Researcher: The target is the protein component of bacterial ribonuclease P: MVPKKQQGLSSGERIKSKKDFDELYSSGKILISSDQKIKAIYLIKENSEKAVKIAAVVSKKLGKAVWRNRVKRLIKEAYRLNKREIISSSINAGKNIKLIFSAYALSEKKNKKIGLNEIVPGVLEALSIIKKTL

The starting nanobody, numbered sequentially along its chain, is: QLQLVESGGGLVQPGGSLRLSCEASGFTNSLYPMAWYRQAPGKQRELVAFINTDGQAMYADSVKGRFTISRDNAKNTVYLQMNSLRPEDTAIYYCAKFAVLSSSSAKLYWGKGTPVTVSS

In silico complex, binder last:
Amino acid sequence: MVPKKQQGLSSGERIKSKKDFDELYSSGKILISSDQKIKAIYLIKENSEKAVKIAAVVSKKLGKAVWRNRVKRLIKEAYRLNKREIISSSINAGKNIKLIFSAYALSEKKNKKIGLNEIVPGVLEALSIIKKTL
Amino acid sequence: QLQLVESGGGLVQPGGSLRLSCEASGFTNSLYPMAWYRQAPGKQRELVAFINTDGQAMYADSVKGRFTISRDNAKNTVYLQMNSLRPEDTAIYYCAKFAVLSSSSAKLYWGKGTPVTVSS
């Protein structure tokens, strides 16, 4: 499939600053996918920054590093392959979006094998709902 | 009426190949992601292959390297090429359209399925 190095998000598409994480966790709106597997925390603002920035965050209590990194990778890949419409809508609406995706009702204990079924539907649902708010 | 119609399933020996097709009718243009799911007897339905509107794909680990999803947007058709088939691939295969529409509580349109049996 796609080479590993070309699956990532650019630096401008990732949330990196502590300030942004702190603001999202304190003031962000919360959305949980209908299958209960994906949580999104998001803020929408009017400003001149890149239209959409994301992070994938998986709590250490949910599993070992290999499992957590797979969940993060699947989240980011699902976003990257499906980001065009929300970016386009963000630009057209004059809005800037920051999102944190995380696992909600998933853990290595409950879901030793993690795959597309656990990640993709919830990410797509979250993007669809957030796009509607623009 | 909106429909997804799968075809191409059947009985095949281990190591064999099948190509599944899913034709969408009643849809205007294929602007949404599509997927193949499968459901083996007594199991929950699982997502095996996903394709976005640009033709980029994701695969379940169990089929990676053996299955290829593709689409022809002009024909409103999605395909699943299944090579090196194993008995554990035996399932009913369903085509699905992800409804990215903000107004729908039902997020997926499903076809009726096409059975695949891999047996010696």

Modeller: All structures and effects here are computed predictions, with no binding measurements behind them.

Researcher: The first round is Val100→Ser, in the binder's CDR3. How does it fare?

Modeller: It scores far above the start and becomes the template for the next mutation. Val100 rests against the target's Ser128, whereas serine holds no stable contact. The contacts don't explain the gain, though a small polar residue may suit the loop better than a branched, hydrophobic one.

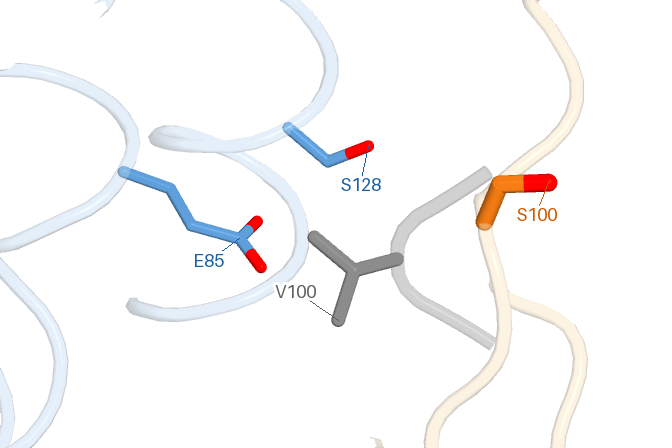
Val100→Ser is shown with the old side chain in gray, the new one in orange, and target residues Glu85 and Ser128 in blue. Only one of the repeated predictions is pictured each time, with dashes for its possible hydrogen bonds; a bond that most other predictions lack is treated as absent in the text.

Researcher: What about Met58→Arg, in CDR2?

Modeller: Computed binding goes down sharply, so methionine stays. It nestles among the target's Glu77, Ala78, Leu81, Leu116 and Val120, while the arginine variant cannot be placed reliably. This mostly hydrophobic patch probably accommodates a charge poorly, even with a glutamate nearby.

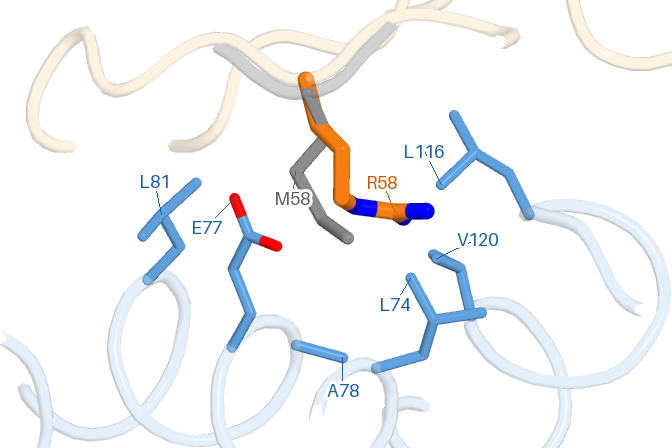
Met58→Arg is overlaid on the earlier pose, beside target Glu77, Leu81 and Val120.

Researcher: And Ala106→Lys, in CDR3?

Modeller: It ranks far lower and is dropped. Alanine sits against the target's Glu125, so lysine might seem to offer a salt bridge, yet no dependable complex emerges. The long, charged side chain may lack a suitable geometry for pairing.

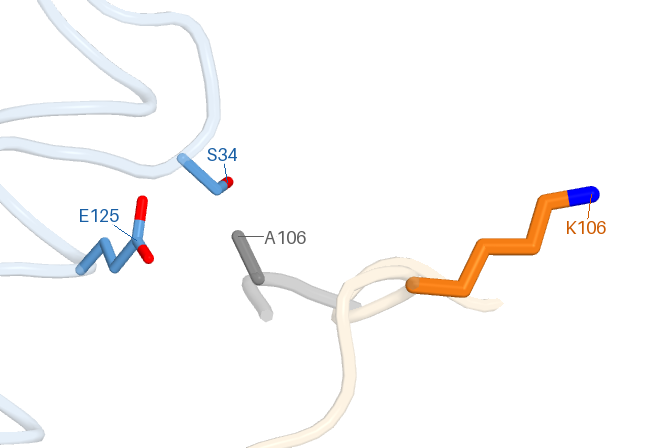
Ala106→Lys is overlaid on the earlier pose, with target Ser34 and Glu125.

Researcher: What does Phe98→Met do in the same loop?

Modeller: It makes a poorer predicted binder, and Phe98 stays. The ring covers the target's Pro121 and Leu124, but methionine keeps only Leu124. The binder's Leu101 picks up target Glu85 and Leu127, apparently too little to make up for losing the broad, rigid ring.

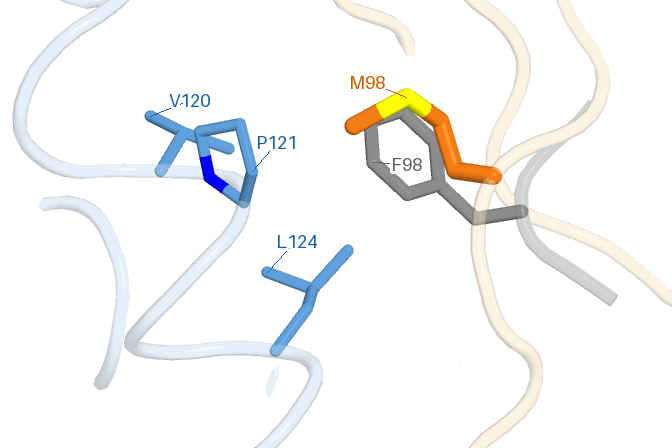
Phe98→Met appears with target Val120, Pro121 and Leu124.

Researcher: How does Phe50→Asn, in CDR2, compare?

Modeller: It scores far below the template, which stands. Phe50 lies across the target's Asn82, Val120 and Leu124; with asparagine, the binder's placement is uncertain. A short polar amide is probably a poor cover for the valine and leucine.

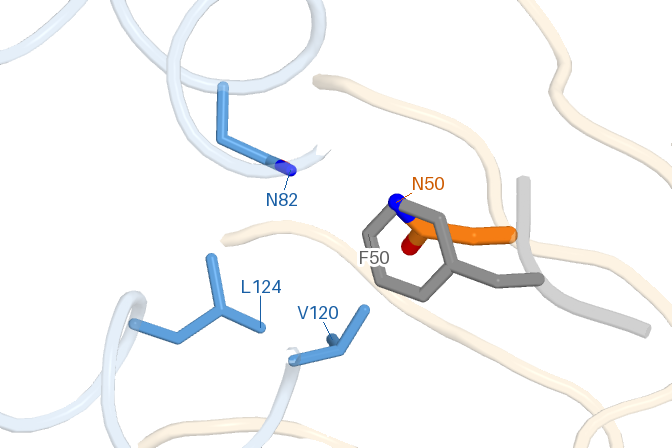
Phe50→Asn is drawn with target Asn82, Val120 and Leu124.

Researcher: Next comes Leu101→Lys + Leu108→Ile, both in CDR3.

Modeller: The pair is predicted to bind more tightly, and both enter the template. Leu101 leans on the target's Ser128 and hydrogen-bonds through its backbone to Lys132, which the new lysine only grazes. Leu108 has no lasting contact, while isoleucine brushes target Pro121. These light touches don't account for the gain, and neither mutation can be credited alone.

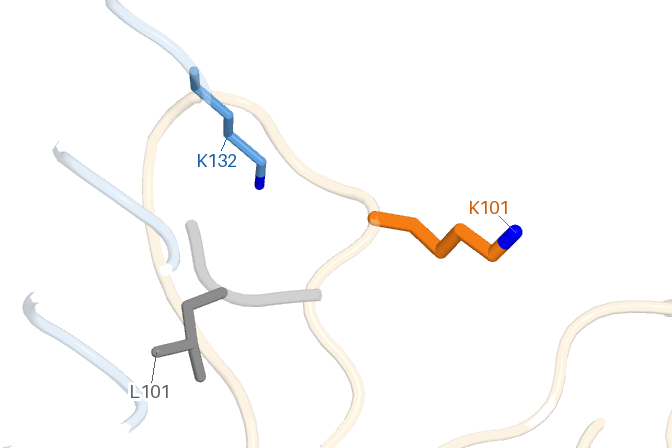
Leu101→Lys is shown near target Lys132, with the old binder overlaid on the new pose.

Researcher: What happens with Met58→Leu + Phe98→Val, spanning CDR2 and CDR3?

Modeller: The variant ranks far lower, and neither is kept. Met58's hydrophobic patch and Phe98's contacts with target Pro121 and Leu124 give way to an unreliable complex. Both replacements are hydrophobic but shorter and branched, so reach and shape may matter, though their effects can't be separated.

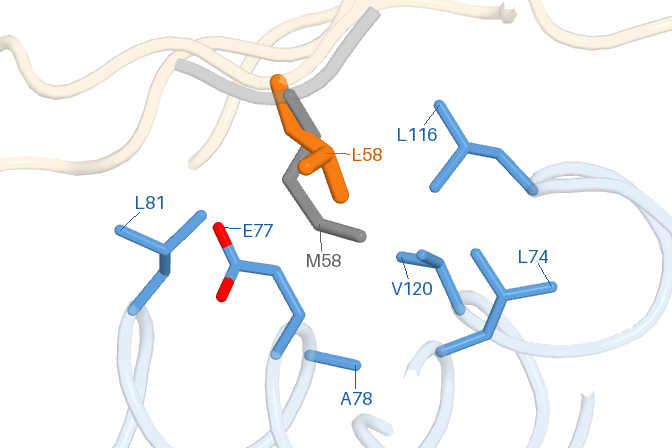
Met58→Leu appears with target Ala78, Leu81, Leu116 and Val120.

Researcher: And Ala106→Leu, in CDR3?

Modeller: Computed binding goes up, and Leu106 joins the template. It retains alanine's contact with the target's Glu125 and also reaches Leu124, which the binder's Phe50 and Phe98 already touch. Given the lysine result, the benefit probably comes from added nonpolar surface rather than size alone.

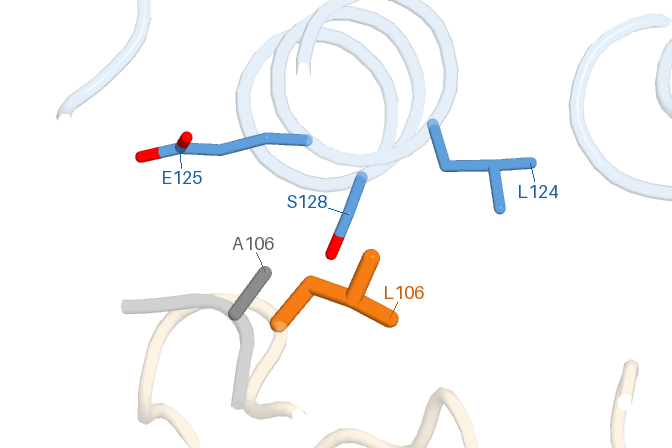
Ala106→Leu is drawn with target Leu124, Glu125 and Ser128.

Researcher: How about Phe98→Leu + Ser105→Phe, also in CDR3?

Modeller: That combination is predicted to bind more weakly and is set aside. Leu98 holds the target's Leu124 but loses Pro121. Position 105 trades a faint touch on target Lys132 for packing against Ser34, and the binder's Leu106 adds a backbone hydrogen bond to Glu125. Losing Pro121 echoes Phe98→Met, although either mutation could contribute.

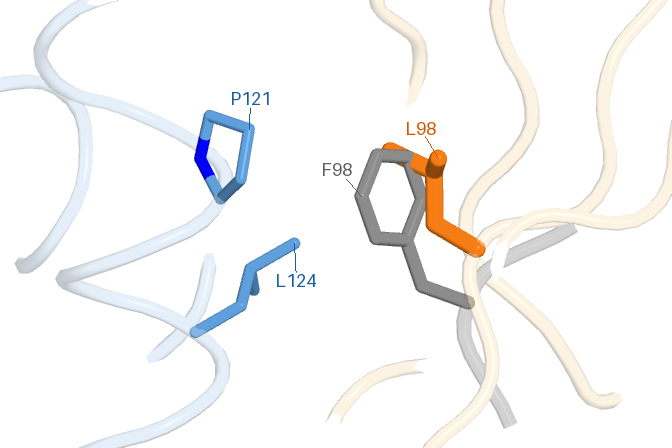
Phe98→Leu is shown beside target Pro121 and Leu124.

Researcher: Back in CDR2, what comes of Phe50→Leu?

Modeller: A much poorer predicted binder, so Phe50 remains. Leucine only skims the target's Asn82, Val120 and Leu124, where the ring packs properly. New packing elsewhere, from binder Leu31 to target Glu85 and binder Asp54 to target Arg84, doesn't compensate. Hydrophobicity without the ring's breadth seems insufficient.

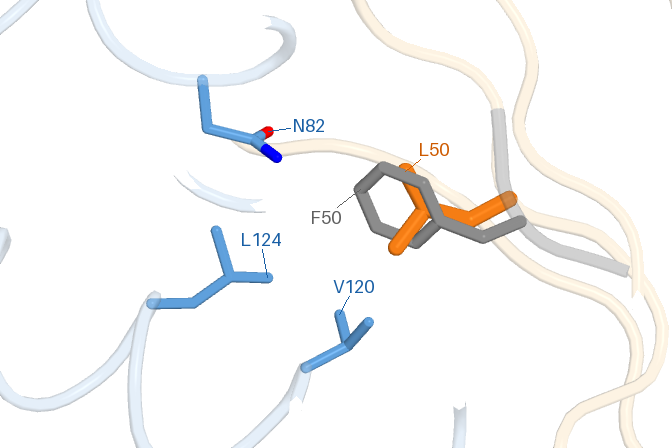
Phe50→Leu appears with target Asn82, Val120 and Leu124.

Researcher: What about Asp54→Gly, in that same loop?

Modeller: It scores far below the template and is discarded. Aspartate forms a salt bridge with the target's Arg84, and the glycine variant finds no convincing placement. Losing the charge pair is a likely cause, and glycine may also loosen the loop.

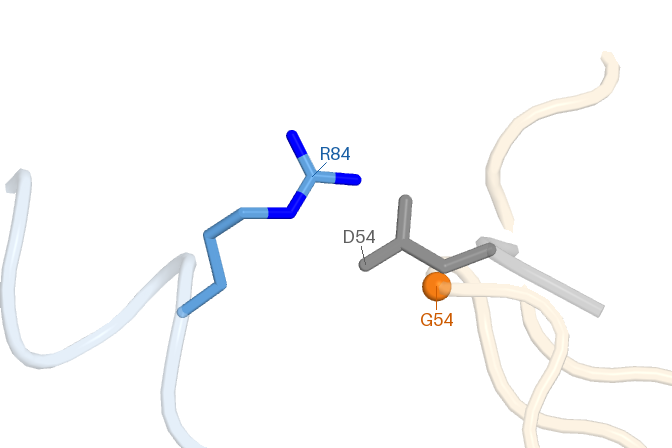
Asp54→Gly is overlaid on the earlier pose, next to target Arg84.

Researcher: Where does Phe98→Tyr, in CDR3, rank?

Modeller: Lower, so the template keeps phenylalanine. Both rings meet the target's Pro121 and Leu124, leaving the drop unexplained by contacts. Perhaps the added hydroxyl is costly to accommodate beside these nonpolar residues.

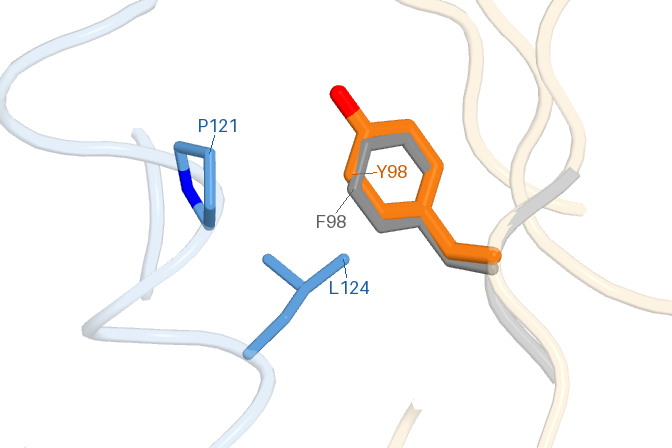
Phe98→Tyr is drawn with target Pro121 and Leu124.

Researcher: And Ser105→Tyr, further along CDR3?

Modeller: Computed binding is about level, and the template is unchanged. Serine just reaches the target's Lys132, whereas tyrosine settles against Ile129. An extra packing contact evidently need not improve the prediction.

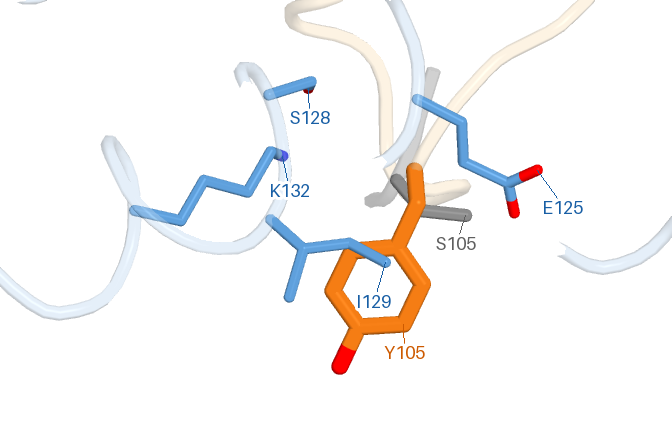
Ser105→Tyr appears with target Glu125, Ser128, Ile129 and Lys132.

Researcher: This round combines Thr53→Ser + Met58→Ile, in CDR2.

Modeller: It is predicted to bind far more weakly, and neither carries forward. Thr53 has no persistent target contact, while Met58 fills the patch around target Leu81 and Val120; the variant has no trustworthy pose. Branched isoleucine fitting poorly is the likelier explanation, but an effect of Ser53 on the loop remains possible.

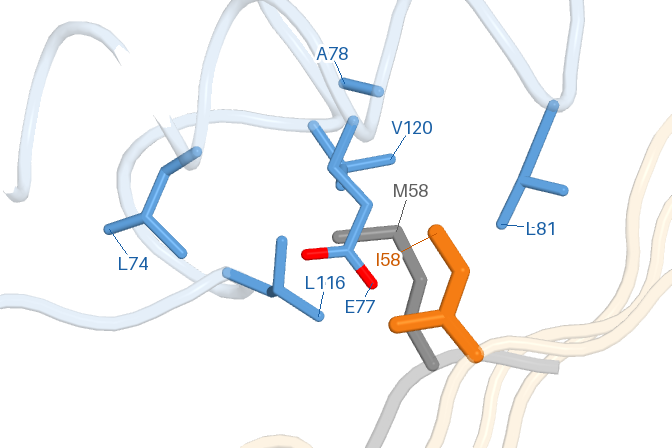
Met58→Ile is shown with target Ala78, Leu81, Leu116 and Val120.

Researcher: What about Met58→Arg + Ser102→Tyr, in CDR2 and CDR3?

Modeller: Computed binding goes down steeply, leaving the template as it is. There, Met58 occupies its usual patch and Ser102's backbone hydrogen-bonds to target Lys132. The variant's placement is too uncertain to assign contacts. Arginine alone does similar damage in the earlier round, so this says little about tyrosine.

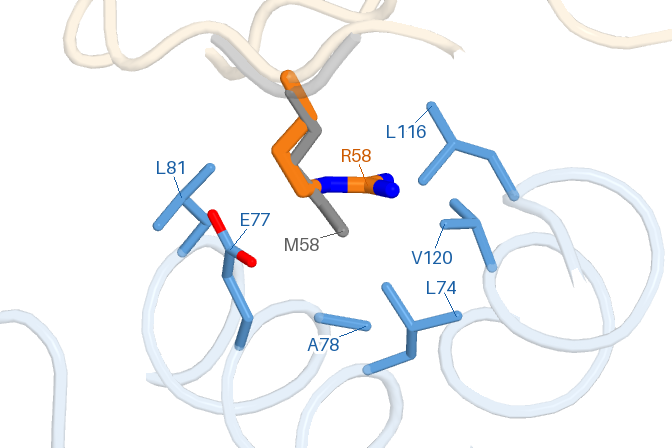
Met58→Arg is superimposed on the earlier pose, among target Glu77, Leu81 and Leu116.

Researcher: How does Phe50→Pro + Asp54→Ser fare, within CDR2?

Modeller: It ranks far lower and is not kept. The binder shifts, with Pro50 meeting target Leu81 in place of the ring's Asn82, Val120 and Leu124, and binder Gln56 losing its hold on Leu81. Ser54 hydrogen-bonds to target Arg84 but cannot form the salt bridge. Lost packing, lost charge and proline's backbone constraint could all contribute.

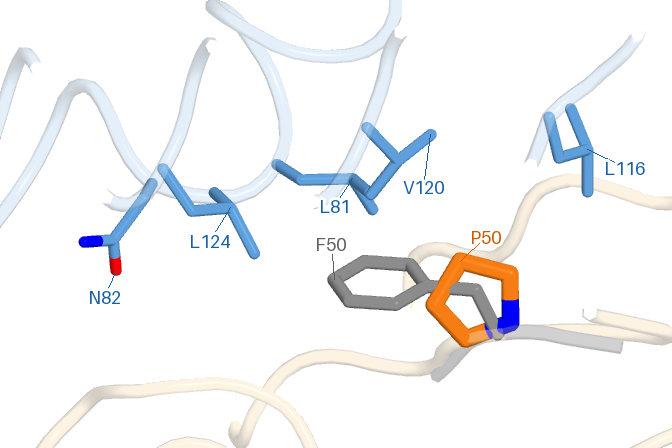
Phe50→Pro appears with target Leu81, Asn82, Val120 and Leu124.

Researcher: And Asp54→Trp + Met58→Trp, in the same loop?

Modeller: That is a far poorer predicted binder, so both are dropped. The mutations remove the charge that pairs with target Arg84 and put a rigid double ring where methionine fits around target Leu81. No reliable complex results, plausibly from crowding as well as the missing salt bridge.

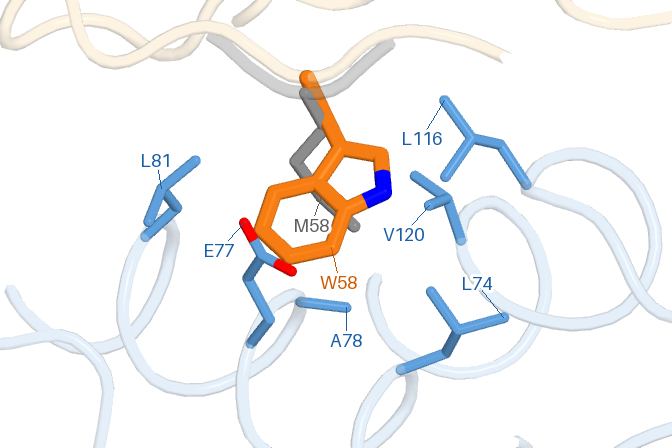
Met58→Trp is overlaid on the earlier pose, with target Ala78, Leu81, Leu116 and Val120.

Researcher: Which design ranks highest overall?

Modeller: The template carrying Val100→Ser + Leu101→Lys + Ala106→Leu + Leu108→Ile. It scores far above the start, and its interface is predicted with confidence. Its sequence is: QLQLVESGGGLVQPGGSLRLSCEASGFTNSLYPMAWYRQAPGKQRELVAFINTDGQAMYADSVKGRFTISRDNAKNTVYLQMNSLRPEDTAIYYCAKFASKSSSSLKIYWGKGTPVTVSS

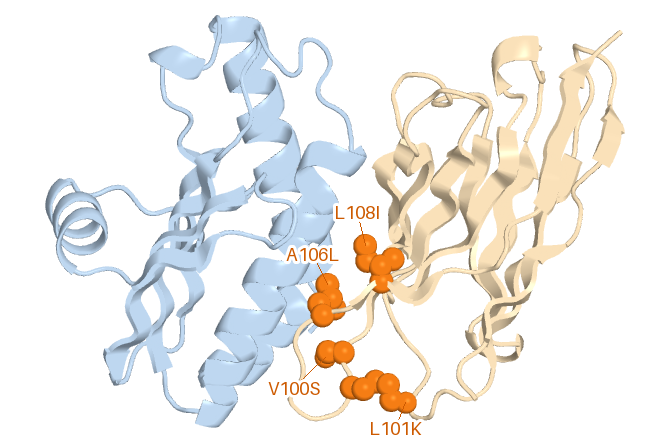
The whole final complex shows the target in pale blue and the binder in pale orange, with side chains that differ from the start as orange spheres.

Researcher: What does this target want from a binder?

Modeller: The predictions favor well-fitted hydrophobic cover on its helices. That means phenylalanine at binder position 50 over target Val120 and Leu124, another at 98 over Pro121 and Leu124, and flexible methionine at 58 among Ala78, Leu81, Leu116 and Val120. Leucine at 106 extends this cover.

Around that core, they favor aspartate at 54, paired with target Arg84. In CDR3, serine is preferred to valine at 100, Lys101 and Ile108 are favored as a pair, and 105 accepts serine or tyrosine. The backbones of binder Ser102 and Ser104 hydrogen-bond to target Lys132. In the framework, Leu47 lies against target Leu116, Asn117 and Val120, and Asp61 pairs with Arg70, though no round tests either.

The predictions argue against shrinking the side chain at 50, replacing Phe98 even with tyrosine, or placing glycine at 54, arginine at 58 or lysine at 106. Branched or bulky residues at 58 also look unfavorable, although they appear only alongside other mutations.